Mutating a nanobody against bacterial single-stranded DNA-binding protein

The target is bacterial single-stranded DNA-binding protein: MSINVCTFSGRLGRDSEARYTPSGTAILEFSLAVDTGFGDKKSSFWLRCAMFGDRGQKLSQYLLKGQQVIVSGEFSPREYQAKDGTTKLSMDLRVGTVELIGGKQDGGYRDSPPPPQPKPQSSAAPSTRKPATFDDMDDDIPF

The starting nanobody, numbered sequentially rather than by an antibody scheme, is: QVQLQESGGGLVQPGGSLRLSCAASGTDFGSYYMGWYRQAPGKERELVASIFFDGDPDYAESVEGRFTISRDNVKNTLYLQMNSLKPEDTAMYYCRDFWTDSWGQGTQVTVSS

Modelled complex:
């Protein structure tokens, strides 16, 4: 029996989405900005998460944009060839457990800019990230 | 933005087979969850098959055992193999990327004797 269990902490980039499979199994989908490194070398990546079952449906009301969580589950990096011929990597997690961290803005958490969300985008902006994420214009910004 | 285009529909006799394809273009075909819907005249769209990033499929009861969904990341293509087709399978078939909420234009499948 192989073991594949990874644990991450991160912050949701947008509200989670609840839906059902054709057979009626509940799915909760969300993405996390996961920070790496410290200080001037702080960076982040997106982790795409799905949690199956009714427990995820109960959590959806709490898994909103900006919520910090700890997730654990089966990690699968997946290569694919983009339209422009480049190879890209999707960081996917089938979530087994979720734990919410804090009830409000994490006061001790250092701001770092999130990467662009994994939506159709071709941001050519230099990907160098400041250490801050969610540092946005009116303290609101998106990413 | 992901763009989706279906193909492979057509006219077939009951008991026959068809293989639908959905070509995806764009930089984000790393979609986590995709599926096939169908819509018969006068009815609402119905999700009949879905597939997750790890290739784990899920099927509606009405097609389980007869339809097989798969994906080919090298070709950026989603497939639906339809076997043992019945007149009740007659519909316009659409693929969907749930993350981007993108739809194809659809491909018609008609099963009649």
């Amino acid at each position: 029996m192989s073991i594949n269990v990874c644990t991450f902490s991160g912050r949701l980039g947008r509200d989670s989405e609840a839906r059902y499979t054709p057979s009626g199994t509940a799915i909760l989908e969300f993405s996390l900005a996961v920070d790496t490194g410290f200080g001037d070398k702080k960076s982040s990546f997106w982790l795409r998460c799905a949690m199956f079952g009714d427990r995820g449906q109960k959590l959806s009301q709490y898994l909103l944009k900006g919520q910090q969580v700890i997730v654990s589950g089966e990690f699968s990096p997946r290569e694919y060839q983009a339209k422009d011929g480049t190879t890209k990597l999707s960081m996917d997690l089938r979530v087994g457990t979720v734990e919410l961290i804090g009830g409000k803005q994490d006061g001790g958490y250092r701001d770092s800019p999130p990467p662009p969300q994994p939506k159709p985008q071709s941001s050519a902006a230099p990907s160098t990230r400041k250490p801050a994420t969610f540092d946005d214009m009116d303290d609101d910004i998106p990413f | 933005q992901v763009q989706l285009q279906e193909s492979g529909g057509g006219l077939v006799q009951p008991g026959g087979s068809l293989r639908l394809s959905c070509a995806a273009s764009g930089t984000d075909f790393g979609s986590y969850y995709m599926g096939w819907y169908r819509q018969a005249p006068g009815k609402e769209r119905e999700l009949v098959a879905s597939i997750f990033f790890d290739g784990d499929p899920d099927y509606a009861e009405s097609v389980e055992g007869r339809f097989t969904i798969s994906r080919d990341n090298v070709k950026n293509t989603l497939y639906l193999q339809m076997n043992s087709l019945k007149p009740e399978d007659t519909a316009m078939y659409y693929c969907r990327d749930f993350w981007t909420d993108s739809w194809g234009q659809g491909t018609q499948v008609t099963v009649s004797s």

Nothing here is measured: structures and outcomes alike are a model's predictions.

What does tyrosine in place of Phe29, in the binder's CDR1, do? The design ranks about the same, so the starting design remains the parent sequence. Phenylalanine only grazes target Arg78 and Tyr80, whereas tyrosine settles against Tyr80, and binder Asp28 gains a hydrogen bond to the backbone of target Lys83. These additions apparently count for little.

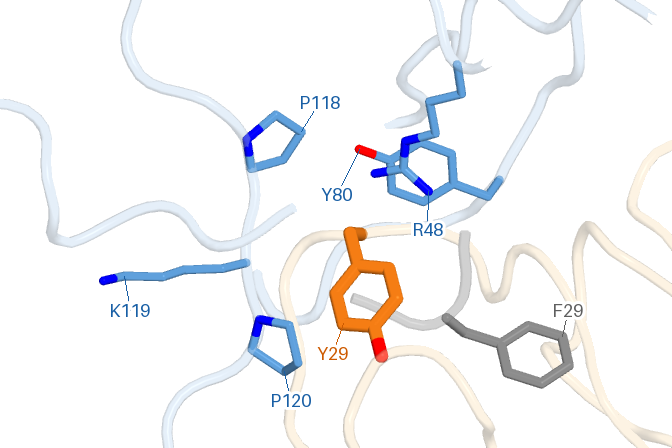
Tyrosine (orange) in place of Phe29 (gray), with target residues in blue, including Arg48 and Tyr80. Dashes in these pictures mark polar contacts in a single prediction; some don't hold up in repeat predictions, and the text doesn't count them.

How does tyrosine fare in place of Gly30, next along CDR1? The modelled interaction gets weaker. Glycine makes a backbone hydrogen bond to target Arg48, while the mutant cannot be placed reliably on the target. A large ring may crowd this spot or change the shape of the loop.

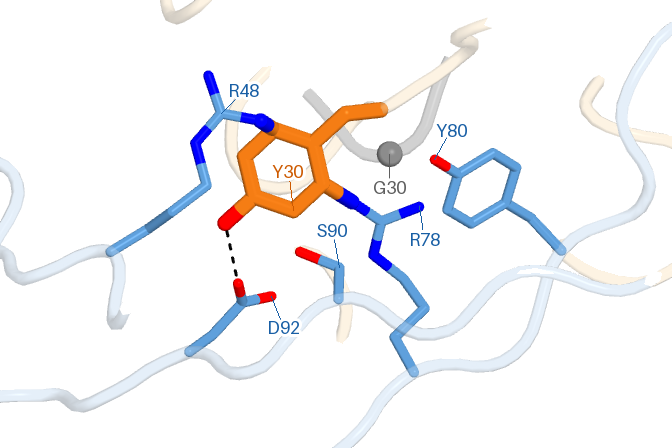
Tyrosine in place of Gly30, with target Arg48, Arg78 and Tyr80.

What follows from histidine in place of Asp58 in CDR2? The mutant is a poorer predicted binder. Aspartate lies against target Thr21 and Pro22 and hydrogen-bonds to Thr21 and Ser23, including the latter's backbone. The histidine design has no dependable pose, but a small carboxylate plausibly suits this cluster of hydrogen-bond donors better than a larger, mostly neutral ring.

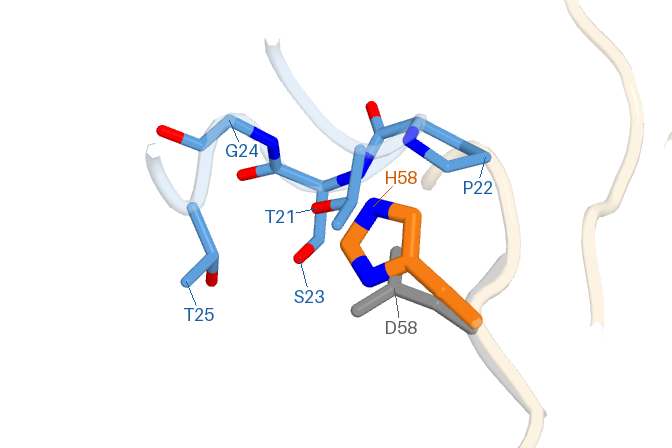
Histidine in place of Asp58, overlaid on the parent's pose beside target Thr21, Pro22 and Ser23.

Back in CDR1, what about tryptophan in place of Phe29? Predicted binding is essentially unchanged, and the mutation is not kept. Where phenylalanine brushes target Arg78 and Tyr80, tryptophan rests on Arg48 and makes a backbone hydrogen bond to it. Binder Asn76 meanwhile loses its hydrogen bond to the backbone of target Gln81, so gain and loss may cancel.

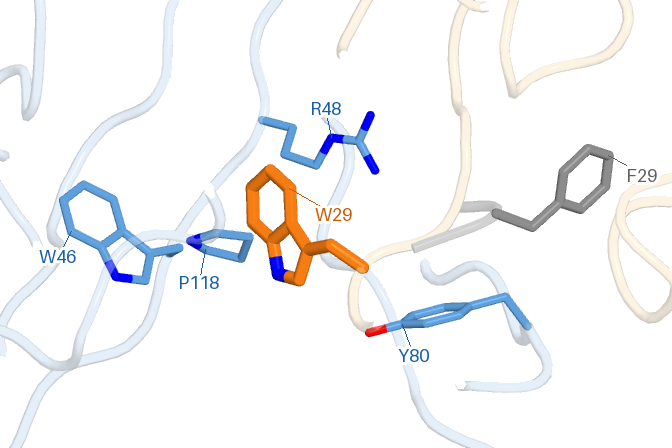
Tryptophan in place of Phe29, with target Trp46, Arg48 and Tyr80.

What happens with tyrosine in place of Ser31, also in CDR1? The predicted effect is negative. Serine has only glancing contact with target Arg48 and Arg78, and the mutant's position is too uncertain to give contacts. With so little contact to lose, the likelier trouble is the added bulk.

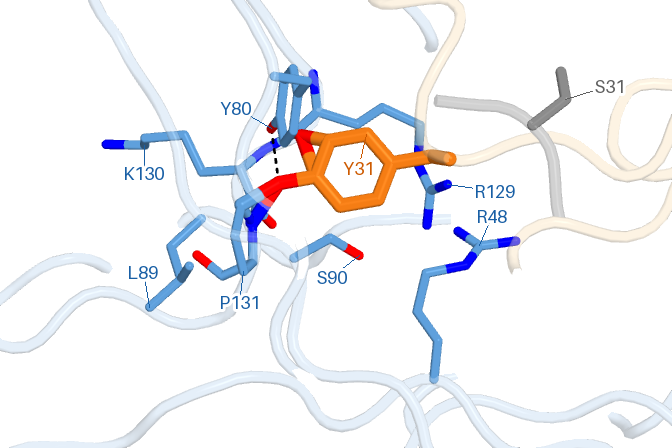
Tyrosine in place of Ser31, with target Arg48, Tyr80, Leu89 and Ser90.

How does CDR1 respond to arginine in place of Gly30? This design ranks worse. The parent's backbone hydrogen bond to target Arg48 cannot be checked in the mutant, which finds no convincing pose. Target Arg48 and Arg78 are both nearby, so a long, positive side chain may be repelled.

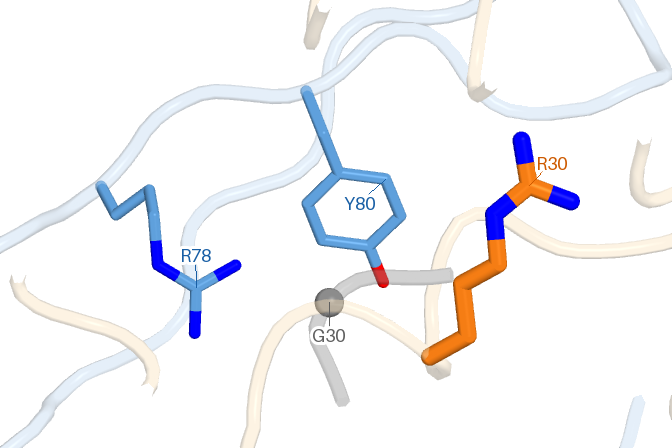
Arginine in place of Gly30, overlaid on the parent's pose beside target Arg78 and Tyr80.

What comes of asparagine in place of Tyr32 in CDR1? The ranking hardly moves, and the parent sequence stays. Tyrosine lies against target Glu29, Arg48, Cys49, Ala50 and Asp92 and hydrogen-bonds to the backbones of Ala50 and Leu93; asparagine touches only Arg78. Binder Phe53 also leaves target Ser76 and Arg78, while binder Arg71 is no longer close to the like charge of Arg78. That relief may offset some losses, but the contacts do not really explain the tie.

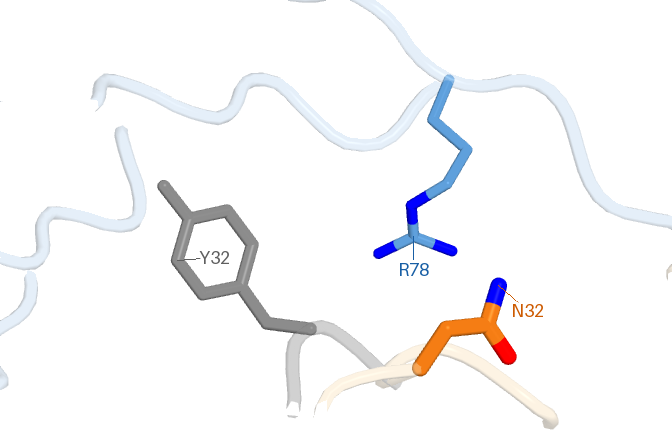
Asparagine in place of Tyr32, with target Arg78.

What if CDR2 takes both glycine in place of Phe52 and proline in place of Asp58? The pair is predicted to bind worse, with no trustworthy pose. Glycine removes the ring that rests on target Ile27 and the target's own Phe52, and proline lacks the carboxylate that bonds to target Thr21 and Ser23. Either could also reshape the loop, and this round cannot separate their effects.

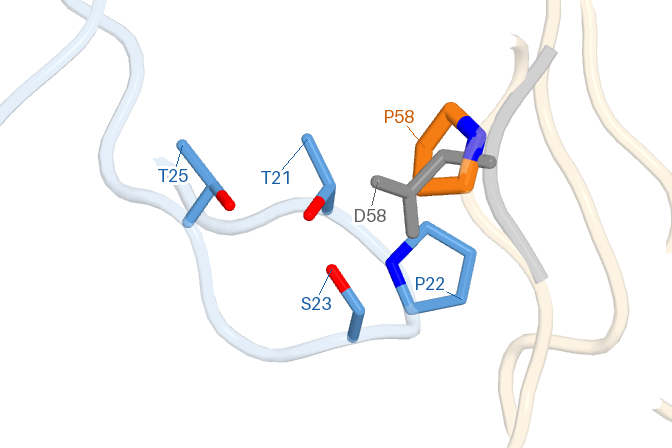
Proline in place of Asp58, overlaid on the parent's pose beside target Thr21, Pro22 and Ser23.

How does phenylalanine do in place of Tyr32 in CDR1? The modelled interaction gets stronger, and this becomes the parent sequence. The ring keeps its contacts with target Glu29, Arg48, Cys49, Ala50 and Asp92, but the hydrogen bonds to the Ala50 and Leu93 backbones are gone. Perhaps those bonds do not repay the cost of taking a hydroxyl out of water.

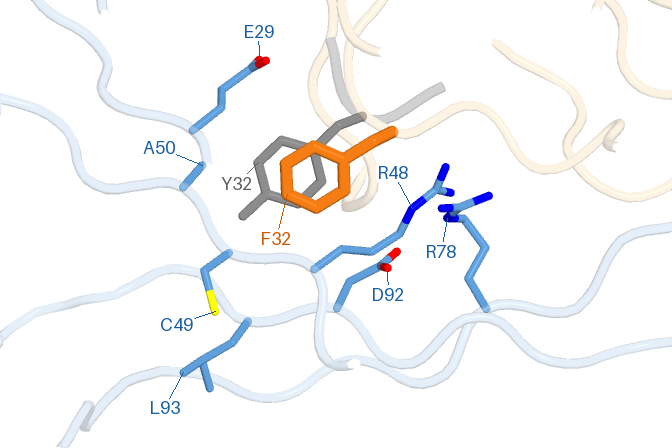
Phenylalanine in place of Tyr32, with target Glu29, Arg48, Cys49, Ala50 and Asp92.

In CDR3, what is the effect of tyrosine in place of Phe98? The design ranks far worse. Phenylalanine leans on target Arg19, and the tyrosine version cannot be positioned with confidence. The only difference is a hydroxyl, which suggests that the ring tip has no room or no partner for a polar group.

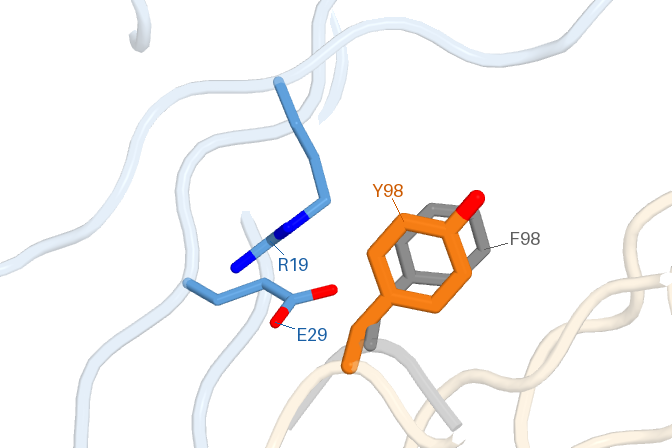
Tyrosine in place of Phe98, with target Arg19 and Glu29.

What do aspartate in place of Gly30 and glycine in place of Ser31 do together in CDR1? The result is a far better predicted binder, and both mutations join the parent sequence. In the Phe32 design, Gly30 merely skims target Arg48, Arg78 and Tyr80. Aspartate sits against Arg48, forms a salt bridge with it and makes a backbone hydrogen bond to Arg78, though it comes near the like charge of target Glu29.

Binder position 31 gives up its own backbone hydrogen bond to Arg78, and binder Trp99 gains contact with target Glu17. The salt bridge is an appealing explanation, and glycine may help the loop present it, but neither mutation is tested alone.

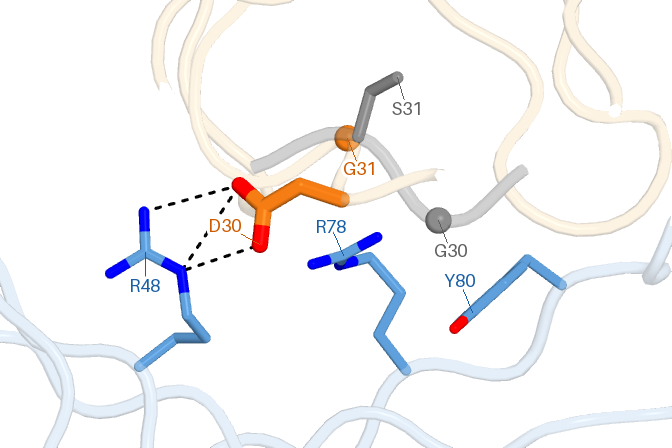
Aspartate in place of Gly30 and glycine in place of Ser31, with target Arg48, Arg78 and Tyr80.

Earlier in CDR1, what about arginine in place of Gly26? It is predicted to bind worse. Both residues scarcely reach target Lys83. Elsewhere, binder Asp28 gains contacts with target Ala82 and Lys83, and binder Asp30 a salt bridge with Arg78, while binder Tyr33 and Asn76 lose target Glu29 and Gln81, respectively. Repulsion from Lys83 is possible, but these mixed changes give no clear cause.

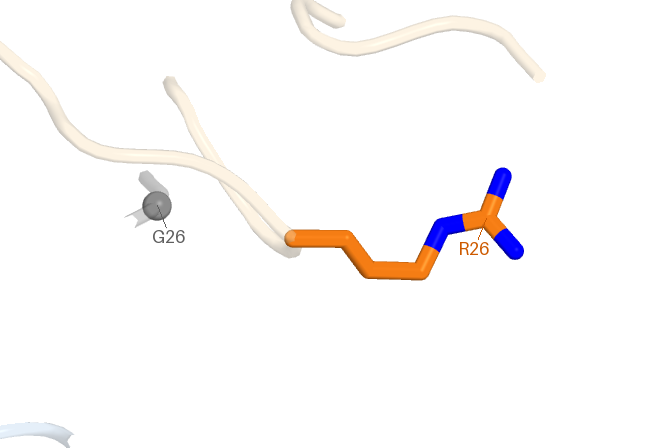
Arginine in place of Gly26, with no target residue near enough to draw.

What does threonine in place of Trp99 do in CDR3? The modelled interaction gets weaker. Tryptophan spreads over target Arg14, Glu17, Glu29, Phe30, Ser31 and Arg48, with a backbone hydrogen bond to Arg14. Threonine instead hydrogen-bonds to Arg48 and touches target Phe143. The pose shifts, costing binder Tyr33 its contact with Glu29 and binder Phe98 its backbone hydrogen bond to target Arg19. A small side chain probably cannot replace the broad indole.

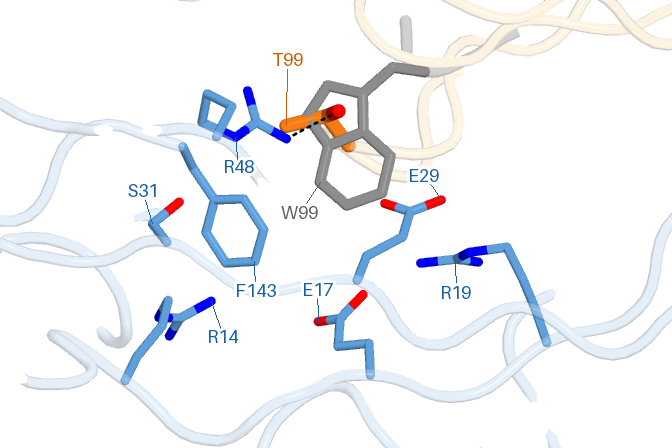
Threonine in place of Trp99, with target Arg14, Glu17, Arg48 and Phe143.

How does the binder fare with arginine in place of Tyr33 in CDR1 and methionine in place of Asp58 in CDR2? The predicted effect is strongly negative, and no reliable pose emerges. Tyrosine lies on target Arg19, Ile27 and Glu29, where arginine could meet repulsion from Arg19. Methionine cannot reproduce aspartate's hydrogen bonds to target Thr21 and Ser23. Either mutation, or both, may be responsible.

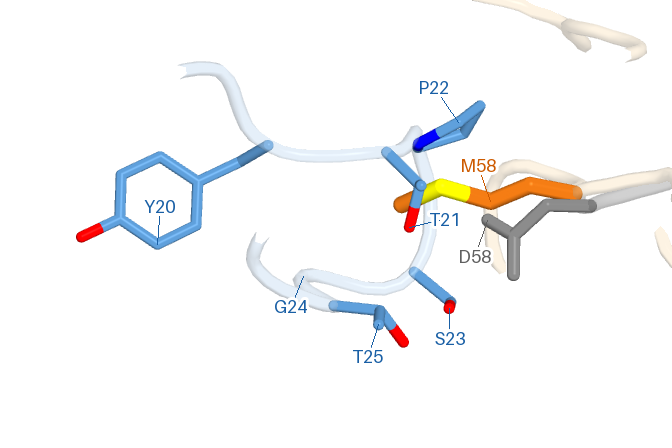
Methionine in place of Asp58, overlaid on the parent's pose beside target Thr21, Pro22 and Ser23.

With CDR1 now altered, what does tyrosine in place of Phe29 do? This time it ranks worse. Either ring only brushes target Tyr80. Binder Asp30 gains contact with Tyr80 and binder Leu47 with target Thr21, but binder Phe98 loses its backbone hydrogen bond to target Arg19. The cause is unclear, yet the round shows that a mutation neutral in one parent sequence can be costly in another.

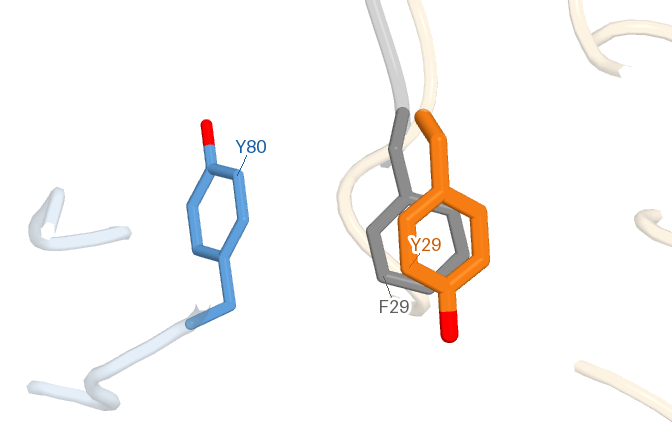
Tyrosine in place of Phe29, with target Tyr80.

What results from leucine in place of Phe52 in CDR2? The design is predicted to bind better and becomes the parent sequence. The binder's phenylalanine touches target Ile27, Ala50 and Phe52, whereas leucine keeps only target Phe52. Next door, however, binder Phe53 gains contact with target Leu93 and Arg94. The smaller hydrophobic side chain may let its neighbour settle more closely.

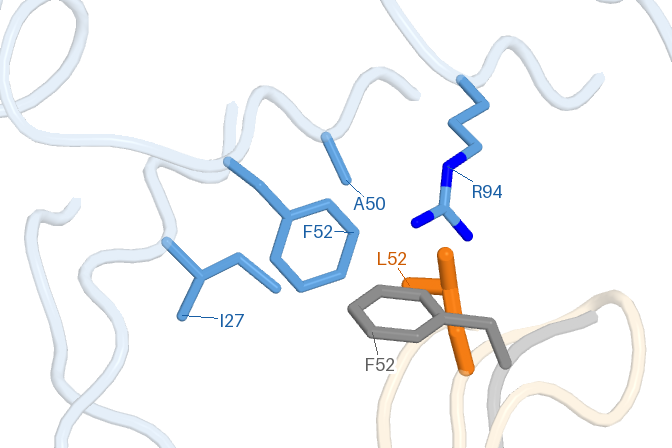
Leucine in place of binder Phe52, with target Ile27, Ala50, Phe52 and Arg94.

What happens with tryptophan in place of Leu52 in CDR2 and asparagine in place of Asp101 in CDR3? This is a far poorer predicted binder. Tryptophan reaches target Ile27 and Ala50 as well as Phe52, but binder Phe53 loses target Leu93 and Arg94, and binder Phe32 loses target Glu29. Bulk at position 52 may displace these rings. Neither residue at 101 makes lasting contact with the target, although an indirect effect cannot be excluded.

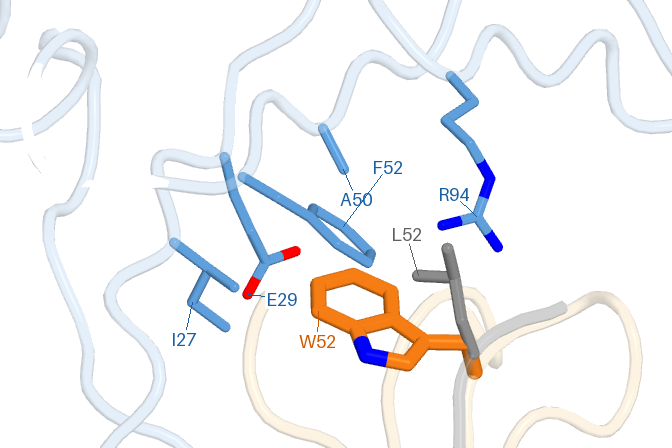
Tryptophan in place of Leu52, with target Ile27, Ala50, Phe52 and Arg94.

The best design overall carries Asp30, Gly31, Phe32 and Leu52, has a confidently modelled interface and ranks far better than the start: QVQLQESGGGLVQPGGSLRLSCAASGTDFDGFYMGWYRQAPGKERELVASILFDGDPDYAESVEGRFTISRDNVKNTLYLQMNSLKPEDTAMYYCRDFWTDSWGQGTQVTVSS

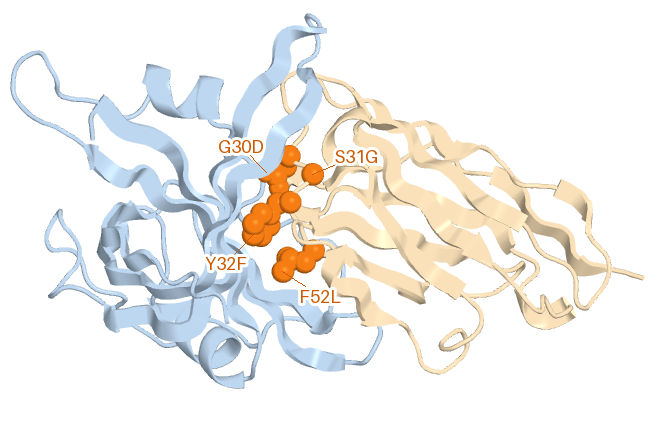
The final complex, with the target pale blue, the binder pale orange and the side chains changed from the start as orange spheres.

Against this target, the predictions favor acidic and nonpolar side chains in specific places. In CDR1, they favor Asp30 facing target Arg48, paired with Gly31, and a ring without a hydroxyl at position 32 over target Cys49 and Ala50. In CDR2, they favor a medium-sized hydrophobic residue at 52 beside Phe53, and Asp58 for hydrogen bonds to target Thr21 and Ser23. In CDR3, they favor Phe98 on target Arg19 and the broad Trp99 across target Arg14, Glu29 and Arg48. Binder Tyr33 on target Ile27 and the salt bridges from binder Asp54 and Asp56 to target Arg94 also belong to the modelled interface, though no round isolates them.

The predictions argue against bulky side chains at binder positions 30 and 31, arginine at 26 or 30, a hydroxyl on the ring at 98, a small residue at 99, giving up Asp58 and, less certainly, a large ring at 52.